# Fitting a nanobody to a charged and aromatic surface

This site on a Panacea domain-containing protein from Paenibacillus poses a problem of mixed chemistry. Arginines and acidic residues, which need polar partners, lie among aromatic rings, which offer broad faces for packing. A binder has to accommodate both with the same few loops.

The target sequence is: MRKADSVLLYFLKRRSLSRTEIMKYLYYYEYIHYKHTKRKGTELVFVRWDYGPFEATVYDSLQEYVDSGFLVTNEYINGYGRWACRYTGTCDVDHNLDETEKEVADYVLHEFSTKSFQEMLDLVYSTPPMLKVLEAEEENEGKLLGEVLPMTQTNGTFKRTKAGERGCNQAPCRQRQAPRLRSRVHGSYN

The starting nanobody is: QVQLQESGGGTVQPGGSLKLSCSAAPERISLFDVVGWFRQAPGQEREFVAGIFVWGSRSYYADSVKGRFTISRDNAMNAVYLQMNSVKAEDTAVYYCAADRGDDFSSSEKDYRYWGQGTQVTVSS

Folding the sequences together gives this model.
């Protein structure tokens, strides 16, 4: 089991998430892990795509774990009256993560559990790796699809969240993917 | 640079059957959350026909095709299909495969970011 898959299953045991939310959770985990340790947390390499950070192998993992029963899909009608789907984990993988990895994952869970979808999107787009690519996109007058997001553009240290400080919140109602164009490059996001 | 490709179009008699195929090769069709079929007859707006969550079991149909058309996916063949049965003259159109990575289903073409070039279906006696 890849480290990325252990982190994925750790999140999904605690939150039911859509594919888009999963992508943002895993990107933010990698960003925070690198910010804290100066090393990659997982095997994932995020690129700039239409809806922000993207890593295609995550979709392969989702299908694999649904097929093996480690994940289930839940279909529901969202706040827009449209059918939507989320993934939920069926098993505990806490033993696959070390203390630092759990602290980072718990921090990400807490950060996103208190945010609307738009606030979560704003956080992701305000991260230094995204800002670097967004600045280049302004000069290019268009999206740099496929550009690797440079984790080396990560600054400072995050504040640790202690074990047991987990938020248990439902995600707010989501807007369908109408991206806000480019995130603003202002530092007002933390 | 995802390219959707339709195939299987052609001429069919009223009451006949035809099977359309959509692929995203070399990309996997499972890269997308939703795949839909749309159609456009000459001088008309493009309209929704059928749609599916690629990783789910729920399928969606326009009222005009419900009970006659079936959308399905085949991960092994890396494709989404539209089985057209009991076809009518009104089914004559260019059929487009469309896909998106949205978290919810939509029957509106503006919510689909990726499109194929279309395949002609002609229902004639």

Residues are numbered sequentially along each chain, not by an antibody scheme. Every structure and outcome here reflects a computer prediction of the interface, and none is a laboratory measurement. Each design modifies the best one so far, called the working design, and is compared with it.

## 1. S57Y, R58L and D104M

In the nanobody's CDR2, S57 makes a backbone hydrogen bond to the target's E75, while R58 forms a salt bridge with E75 and lies against W83. In CDR3, D104 pairs with the target's R82 and R176 and hydrogen-bonds to N78.

The predicted effect is negative, and no reliable binding pose emerges. Leucine and methionine cannot form salt bridges, which may leave charged target residues without partners.

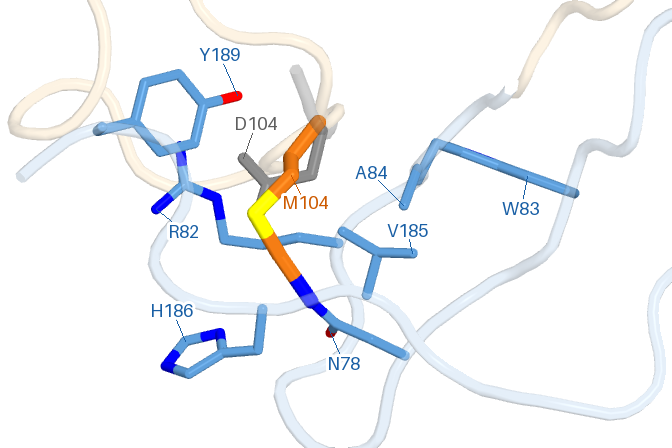
D104M is shown near the target's N78, R82 and W83, with the old side chain gray, the new one orange and target residues blue. In every panel, a dashed line is a polar contact in that particular model; only those that persist from model to model count as bonds in the text.

## 2. D33W, D103Y and F105Y

D33 in CDR1 forms a salt bridge with the target's R19. In CDR3, D103 hydrogen-bonds to the target's S18 and T20, and F105 pairs backbone to backbone with its W83.

These replacements have a negative predicted effect, leaving the nanobody's placement uncertain. Large rings may fit poorly where two small carboxylates made polar contacts.

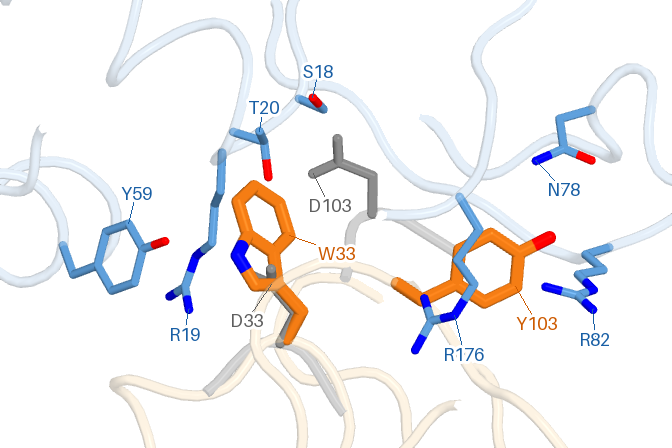
D103Y and D33W are laid onto the earlier pose, near the target's S18, R19 and T20.

## 3. R101H and R113A

Both CDR3 arginines rest on a target loop. R101 lies against the target's W49, Y51 and F54. R113 touches its Y51 and pairs with D50, but also approaches the positive K143.

The predicted effect is again negative, with no dependable pose. Shortening both side chains probably sacrifices more contact than relief from K143 can repay.

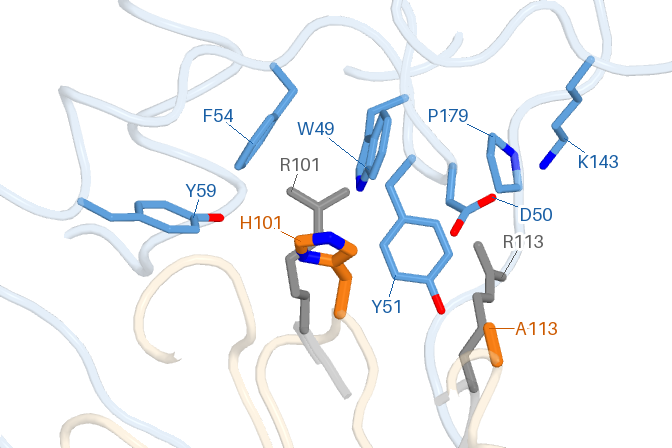
R101H and R113A are shown with the target's W49, D50, Y51 and K143.

## 4. F53Y and S57G

In CDR2, F53 rests on the target's W83, and S57 bonds through its backbone to the target's E75.

For this pair the predicted effect is negative, and the complex cannot be placed with confidence. The added hydroxyl may be hard to accommodate, or glycine may loosen the loop. The starting nanobody remains the working design.

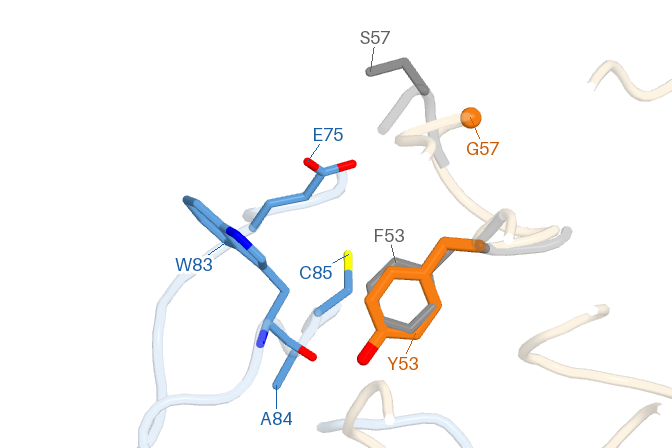
F53Y and S57G are overlaid on the earlier pose beside the target's E75 and W83.

## 5. D33N and W55Y

Both positions meet the target's R19: D33 in CDR1 through a salt bridge, and W55 in CDR2 through packing that extends to the target's C85.

The predicted effect is strongly positive, and this becomes the working design. N33 hydrogen-bonds to the target's R19 and Y59, while Y55 keeps the tryptophan's partners and adds Y87. The pose shifts, giving the nanobody's R58 and Y60 new hydrogen bonds to the target's E75, although contacts with its F54 and the nanobody's D104 salt bridge to R82 are lost.

An amide can both donate and accept hydrogen bonds, and a smaller ring may let CDR2 settle more closely. Either replacement, or both, could be responsible.

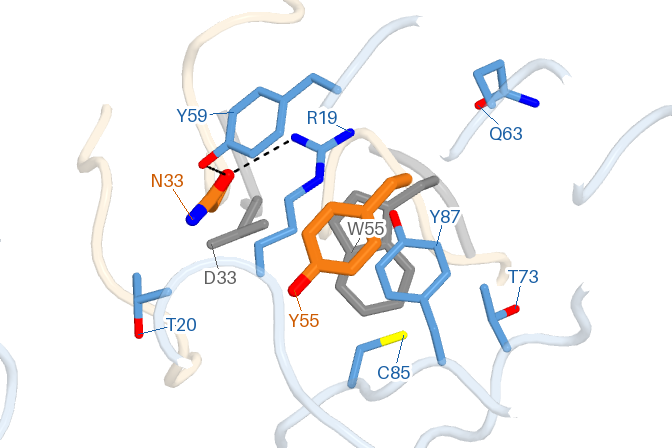
W55Y and D33N are shown among the target's R19, Y59, C85 and Y87.

## 6. V54W, F105N and K110Q

V54 in CDR2 only grazes the target's R19. In CDR3, F105 pairs with the backbone of the target's W83 and packs against that residue, while K110 has no stable partner.

Here the predicted effect is negative. W54 reaches the target's R19, C85 and Y87, and N105 keeps the backbone pairing but loses the packing. The hydrogen bonds just gained with the target's Y59 and E75 disappear, suggesting that new bulk can come at the expense of existing contacts.

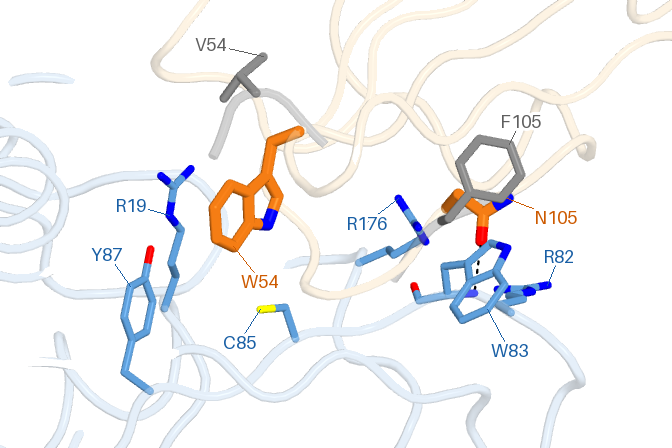
F105N and V54W are shown with the target's W83, R19, C85 and Y87.

## 7. F32K, S108N and Y112F

F32 in CDR1 brushes the target's R19, and neither S108 nor Y112 in CDR3 touches the target consistently.

The predicted effect is strongly negative, and no trustworthy pose results. Direct contacts do not explain this. These residues may support the shape of the nanobody's own loops.

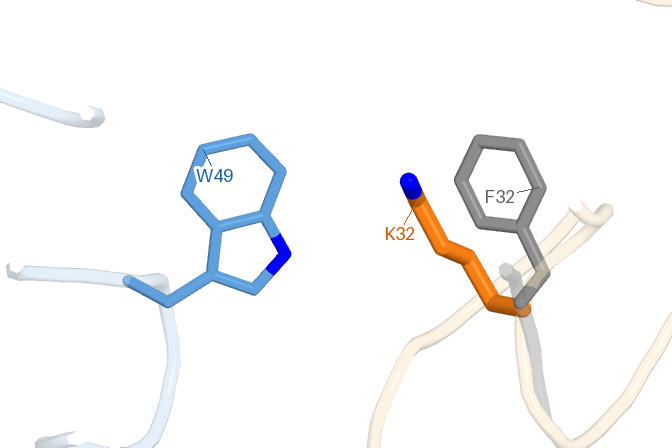
F32K is laid onto the earlier pose, with the target's W49 drawn.

## 8. S57T, R58G and F105L

The nanobody's S57 and R58 both make backbone hydrogen bonds to the target's E75. R58 adds a salt bridge there and touches W83, the target residue that F105 pairs with and rests on.

Together they have a positive predicted effect and become part of the working design. T57 adds a hydrogen bond to E75, G58 keeps the backbone bond, and L105 preserves both kinds of W83 contact. The pose moves, and the nanobody's S30 and R113 lose a hydrogen bond to R19 and a salt bridge to D50, respectively.

The R58 salt bridge thus appears dispensable in this setting. Backbone fit along the target's strands may matter more than side-chain size.

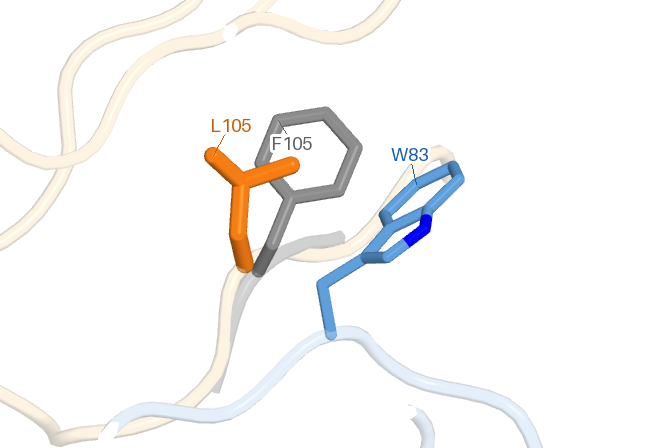
F105L is shown beside the target's W83.

## 9. G58P and R101H

The nanobody's G58 bonds through its backbone to the target's E75. Its R101 spans the target's W49, D50 and Y51, forming a salt bridge with D50.

A large negative effect is predicted. P58 merely touches E75, and H101 hydrogen-bonds to W49 but loses D50. In the shifted pose, the nanobody's Y55 leaves the target's C85 and Y87. Proline has no backbone NH to donate and histidine is shorter and mostly neutral, so both are plausible causes.

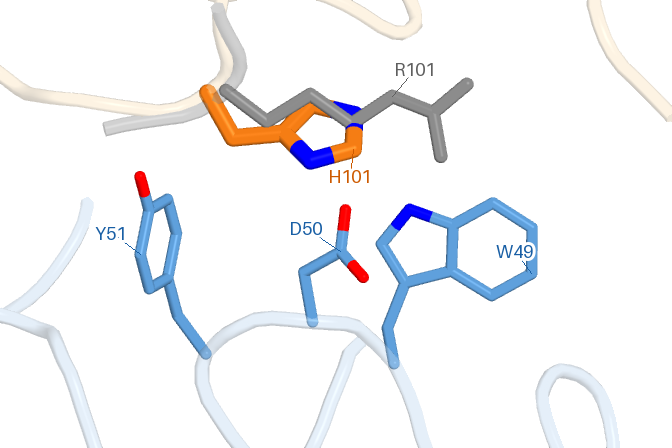
R101H is shown against the target's W49, D50 and Y51.

## 10. V54T, K110E and R113K

The nanobody's V54 skims the target's R19, and K110 has no lasting contact. R113 hydrogen-bonds to the backbone of the target's D50 and rests on Y51, close to K143.

The predicted effect is positive, so all three carry into the working design. K113 now hydrogen-bonds to Y51 while staying near K143, and positions 54 and 110 gain no contacts. These small differences do not clearly explain the gain, though a lower net positive charge might contribute.

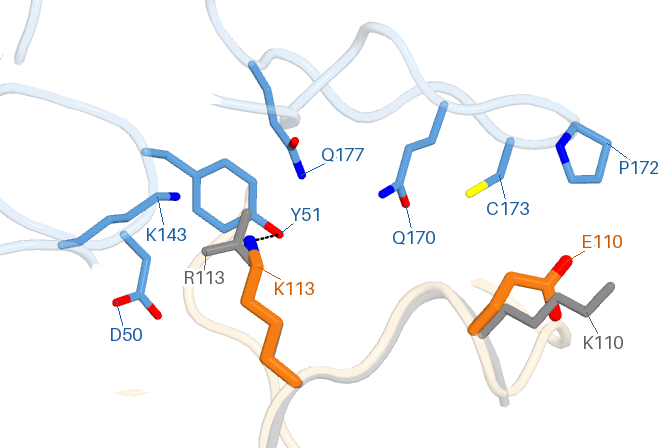
R113K and K110E are shown with target residues including D50, Y51 and K143.

## 11. R28Y and K113Y

R28 in CDR1 forms a salt bridge with the target's D60, and K113 in CDR3 hydrogen-bonds to the target's Y51.

This time the predicted effect is strongly negative. Neither tyrosine finds a stable partner, and as the pose shifts, the nanobody's D100 and Y114 lose packing on the target's Y51 and D50. Long, flexible, charged side chains may reach partners here that rigid rings cannot.

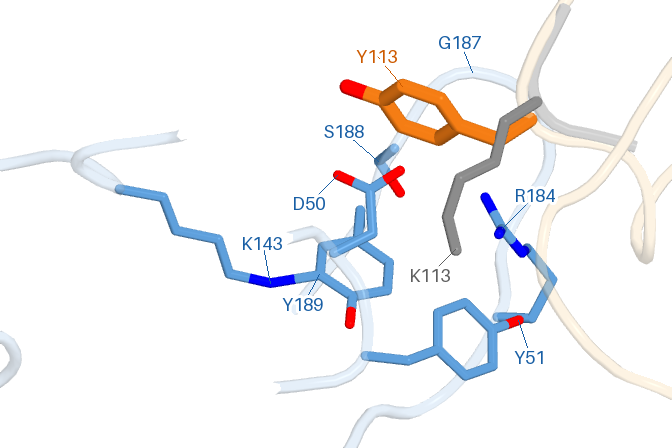
K113Y is shown with the target's D50, Y51, K143 and R184.

## 12. G102S, L105F and K113Y

In CDR3, G102 lightly touches the target's T20 and Y51, L105 lies along its W83, and K113 bonds to its Y51.

The combination has a large negative predicted effect. S102 gains nothing, F105 keeps the W83 contacts, and Y113 moves to the target's R184 in an altered pose. As in design 11, the nanobody's D100 loses packing on Y51, which casts suspicion on the shared K113Y without isolating it.

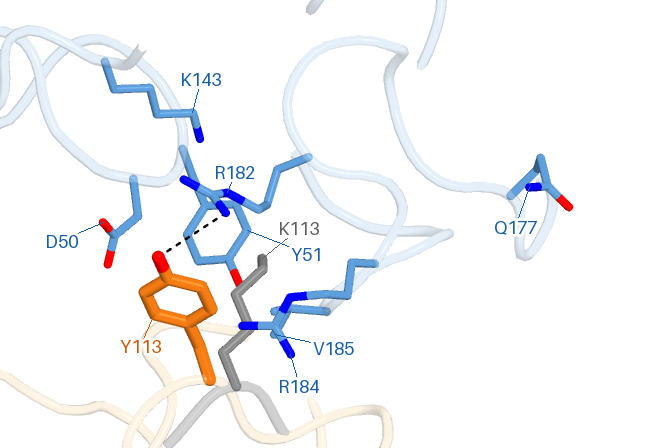
K113Y is shown amid the target's Y51, K143, R182 and R184.

## 13. N33D and G102E

The nanobody's N33 hydrogen-bonds to the target's R19 and Y59, while G102 sits at the edge of its T20 and Y51.

The predicted effect is negative by a wide margin. The pose changes, D33 regains the R19 salt bridge but loses Y59, and E102 only grazes Y51. This fits a preference for the amide at 33, although a new charge beside the nanobody's acidic D103 and D104 could also be costly.

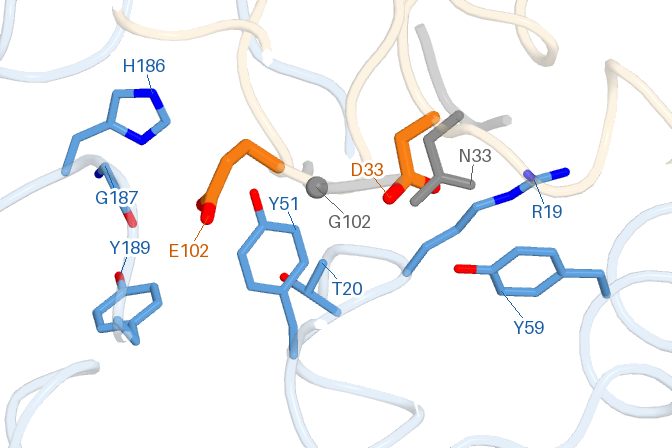
N33D and G102E are shown near the target's R19, T20, Y51 and Y59.

## 14. F53L, T57S and E110D

The nanobody's F53 now covers the target's E75, W83, A84 and C85. T57 makes a backbone bond to E75, and E110 has no consistent partner.

The prediction is a negative effect. S57 still bonds to E75, but L53 retains only W83 and A84. The pose shifts, and the nanobody's Y60 loses both E75 and W83. Leucine probably covers this strand surface less fully than a flat ring.

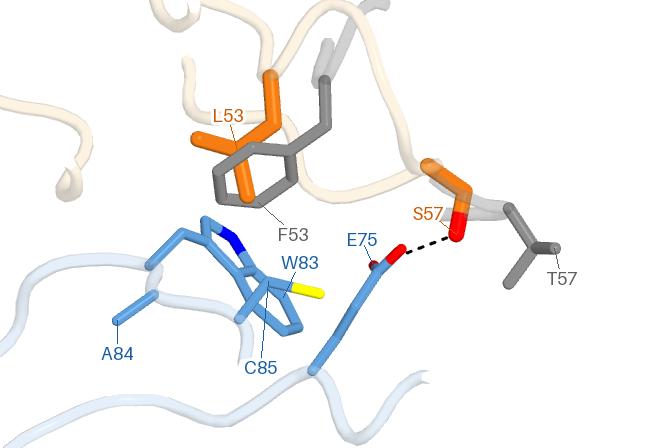
F53L and T57S are shown against the target's E75, W83, A84 and C85.

## 15. F53W, S106L and Y114H

The nanobody's F53 spans the target's strands from E75 to C85. In CDR3, S106 touches the target's R82, and Y114 both bonds to and rests on its D50.

Their predicted effect is strongly negative. W53 loses C85, L106 scarcely reaches R82, and H114 keeps only the hydrogen bond. The nanobody's Y60 again loses its E75 bond as the pose moves. With designs 4 and 14, this suggests a close fit for phenylalanine at 53, though that position never changes alone.

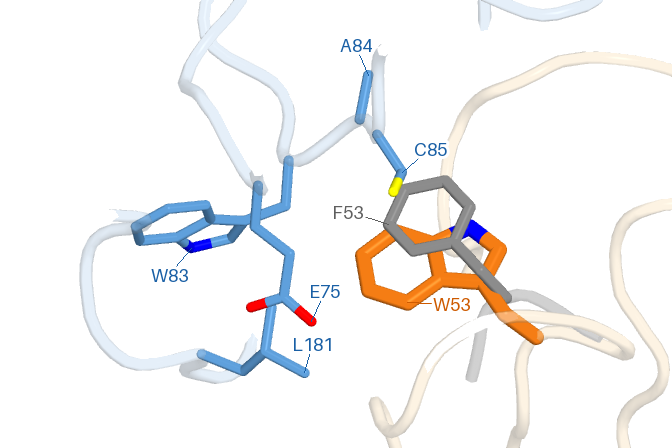
F53W is shown with the target's E75, W83, A84 and C85.

## 16. T57R, D100E and D103T

The nanobody's T57 bonds to the target's E75, D100 bonds to and rests on its Y51, and D103 makes several hydrogen bonds with its S18 and T20.

A strongly negative effect is predicted, with no credible pose. The aspartates' bonds may depend on exact reach, and arginine may be too bulky at 57, even beside a glutamate.

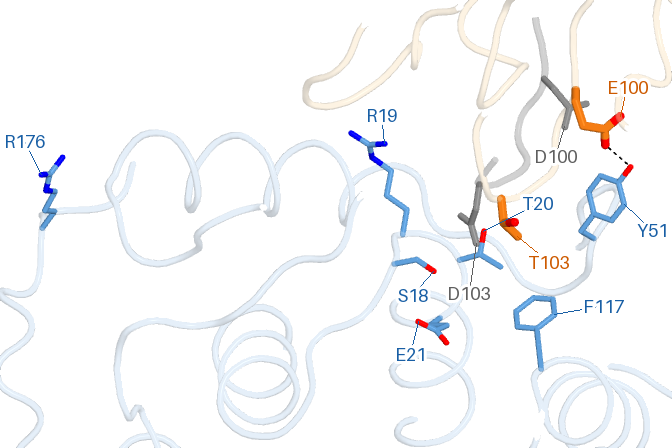
D103T and D100E are shown near the target's S18, T20 and Y51.

## 17. G102L, D104Q and K113V

In CDR3, G102 makes faint contact with the target's T20 and Y51. D104 bonds to the target's N78 and pairs with R82, and K113 bonds to its Y51.

The predicted effect is negative. In a shifted pose, L102 packs against the target's Y51 and R176, but Q104 keeps the N78 bond without the salt bridge, and V113 hardly reaches Y51. The added packing apparently does not make up for the lost polar contacts.

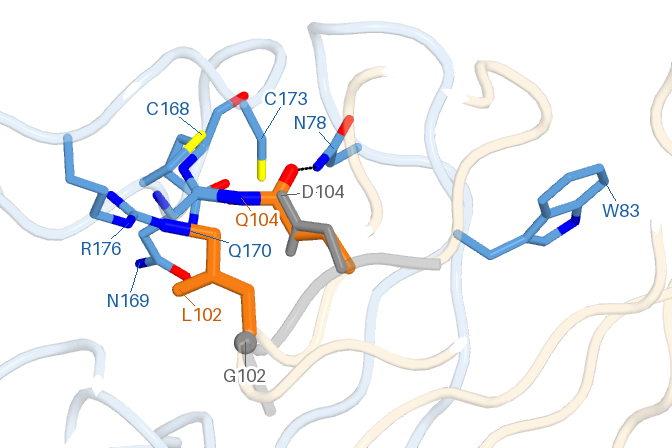
D104Q and G102L are shown with target residues including N78, C173 and R176.

## What this target wants from a binder

Design 10 is the best overall, with a confidently modelled interface and a strongly positive predicted effect relative to the start. It carries D33N, V54T, W55Y, S57T, R58G, F105L, K110E and R113K.

Its sequence is: QVQLQESGGGTVQPGGSLKLSCSAAPERISLFNVVGWFRQAPGQEREFVAGIFTYGTGSYYADSVKGRFTISRDNAMNAVYLQMNSVKAEDTAVYYCAADRGDDLSSSEEDYKYWGQGTQVTVSS

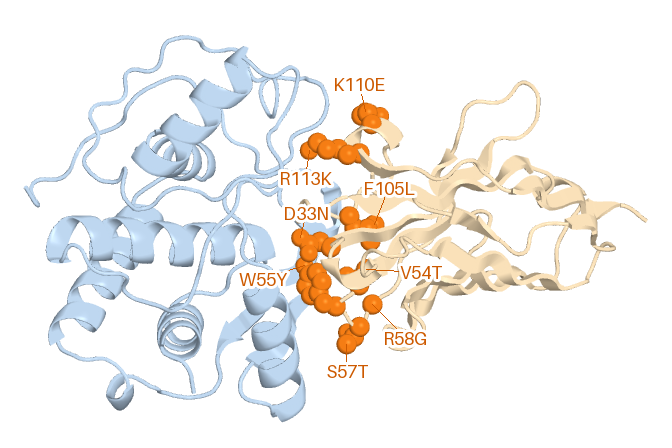
The final complex shows the target in pale blue and the nanobody in pale orange, with side chains that differ from the start as orange spheres.

Because replacements always come in groups, preferences at single positions are inferences. In CDR1, the predictions favor R28 opposite the target's D60 and an amide at 33 linking its R19 and Y59. In CDR2, they favor F53, Y55 and Y60 across the target's strands, with compact residues at 57 and 58 whose backbones can bond to its E75.

In CDR3, they favor short acids at 100, 103 and 104, facing the target's Y51, S18 and T20, and R82, respectively. R101 and Y114 hold the target's D50, K113 reaches its Y51, and a leucine at 105 lies along its W83.

The predictions weigh against proline at 58, any tested side chain at 102, and trading well-placed polar residues for rings or hydrophobic bulk. They also counsel care with the nanobody's F32, S108 and Y112, which may matter despite making little contact.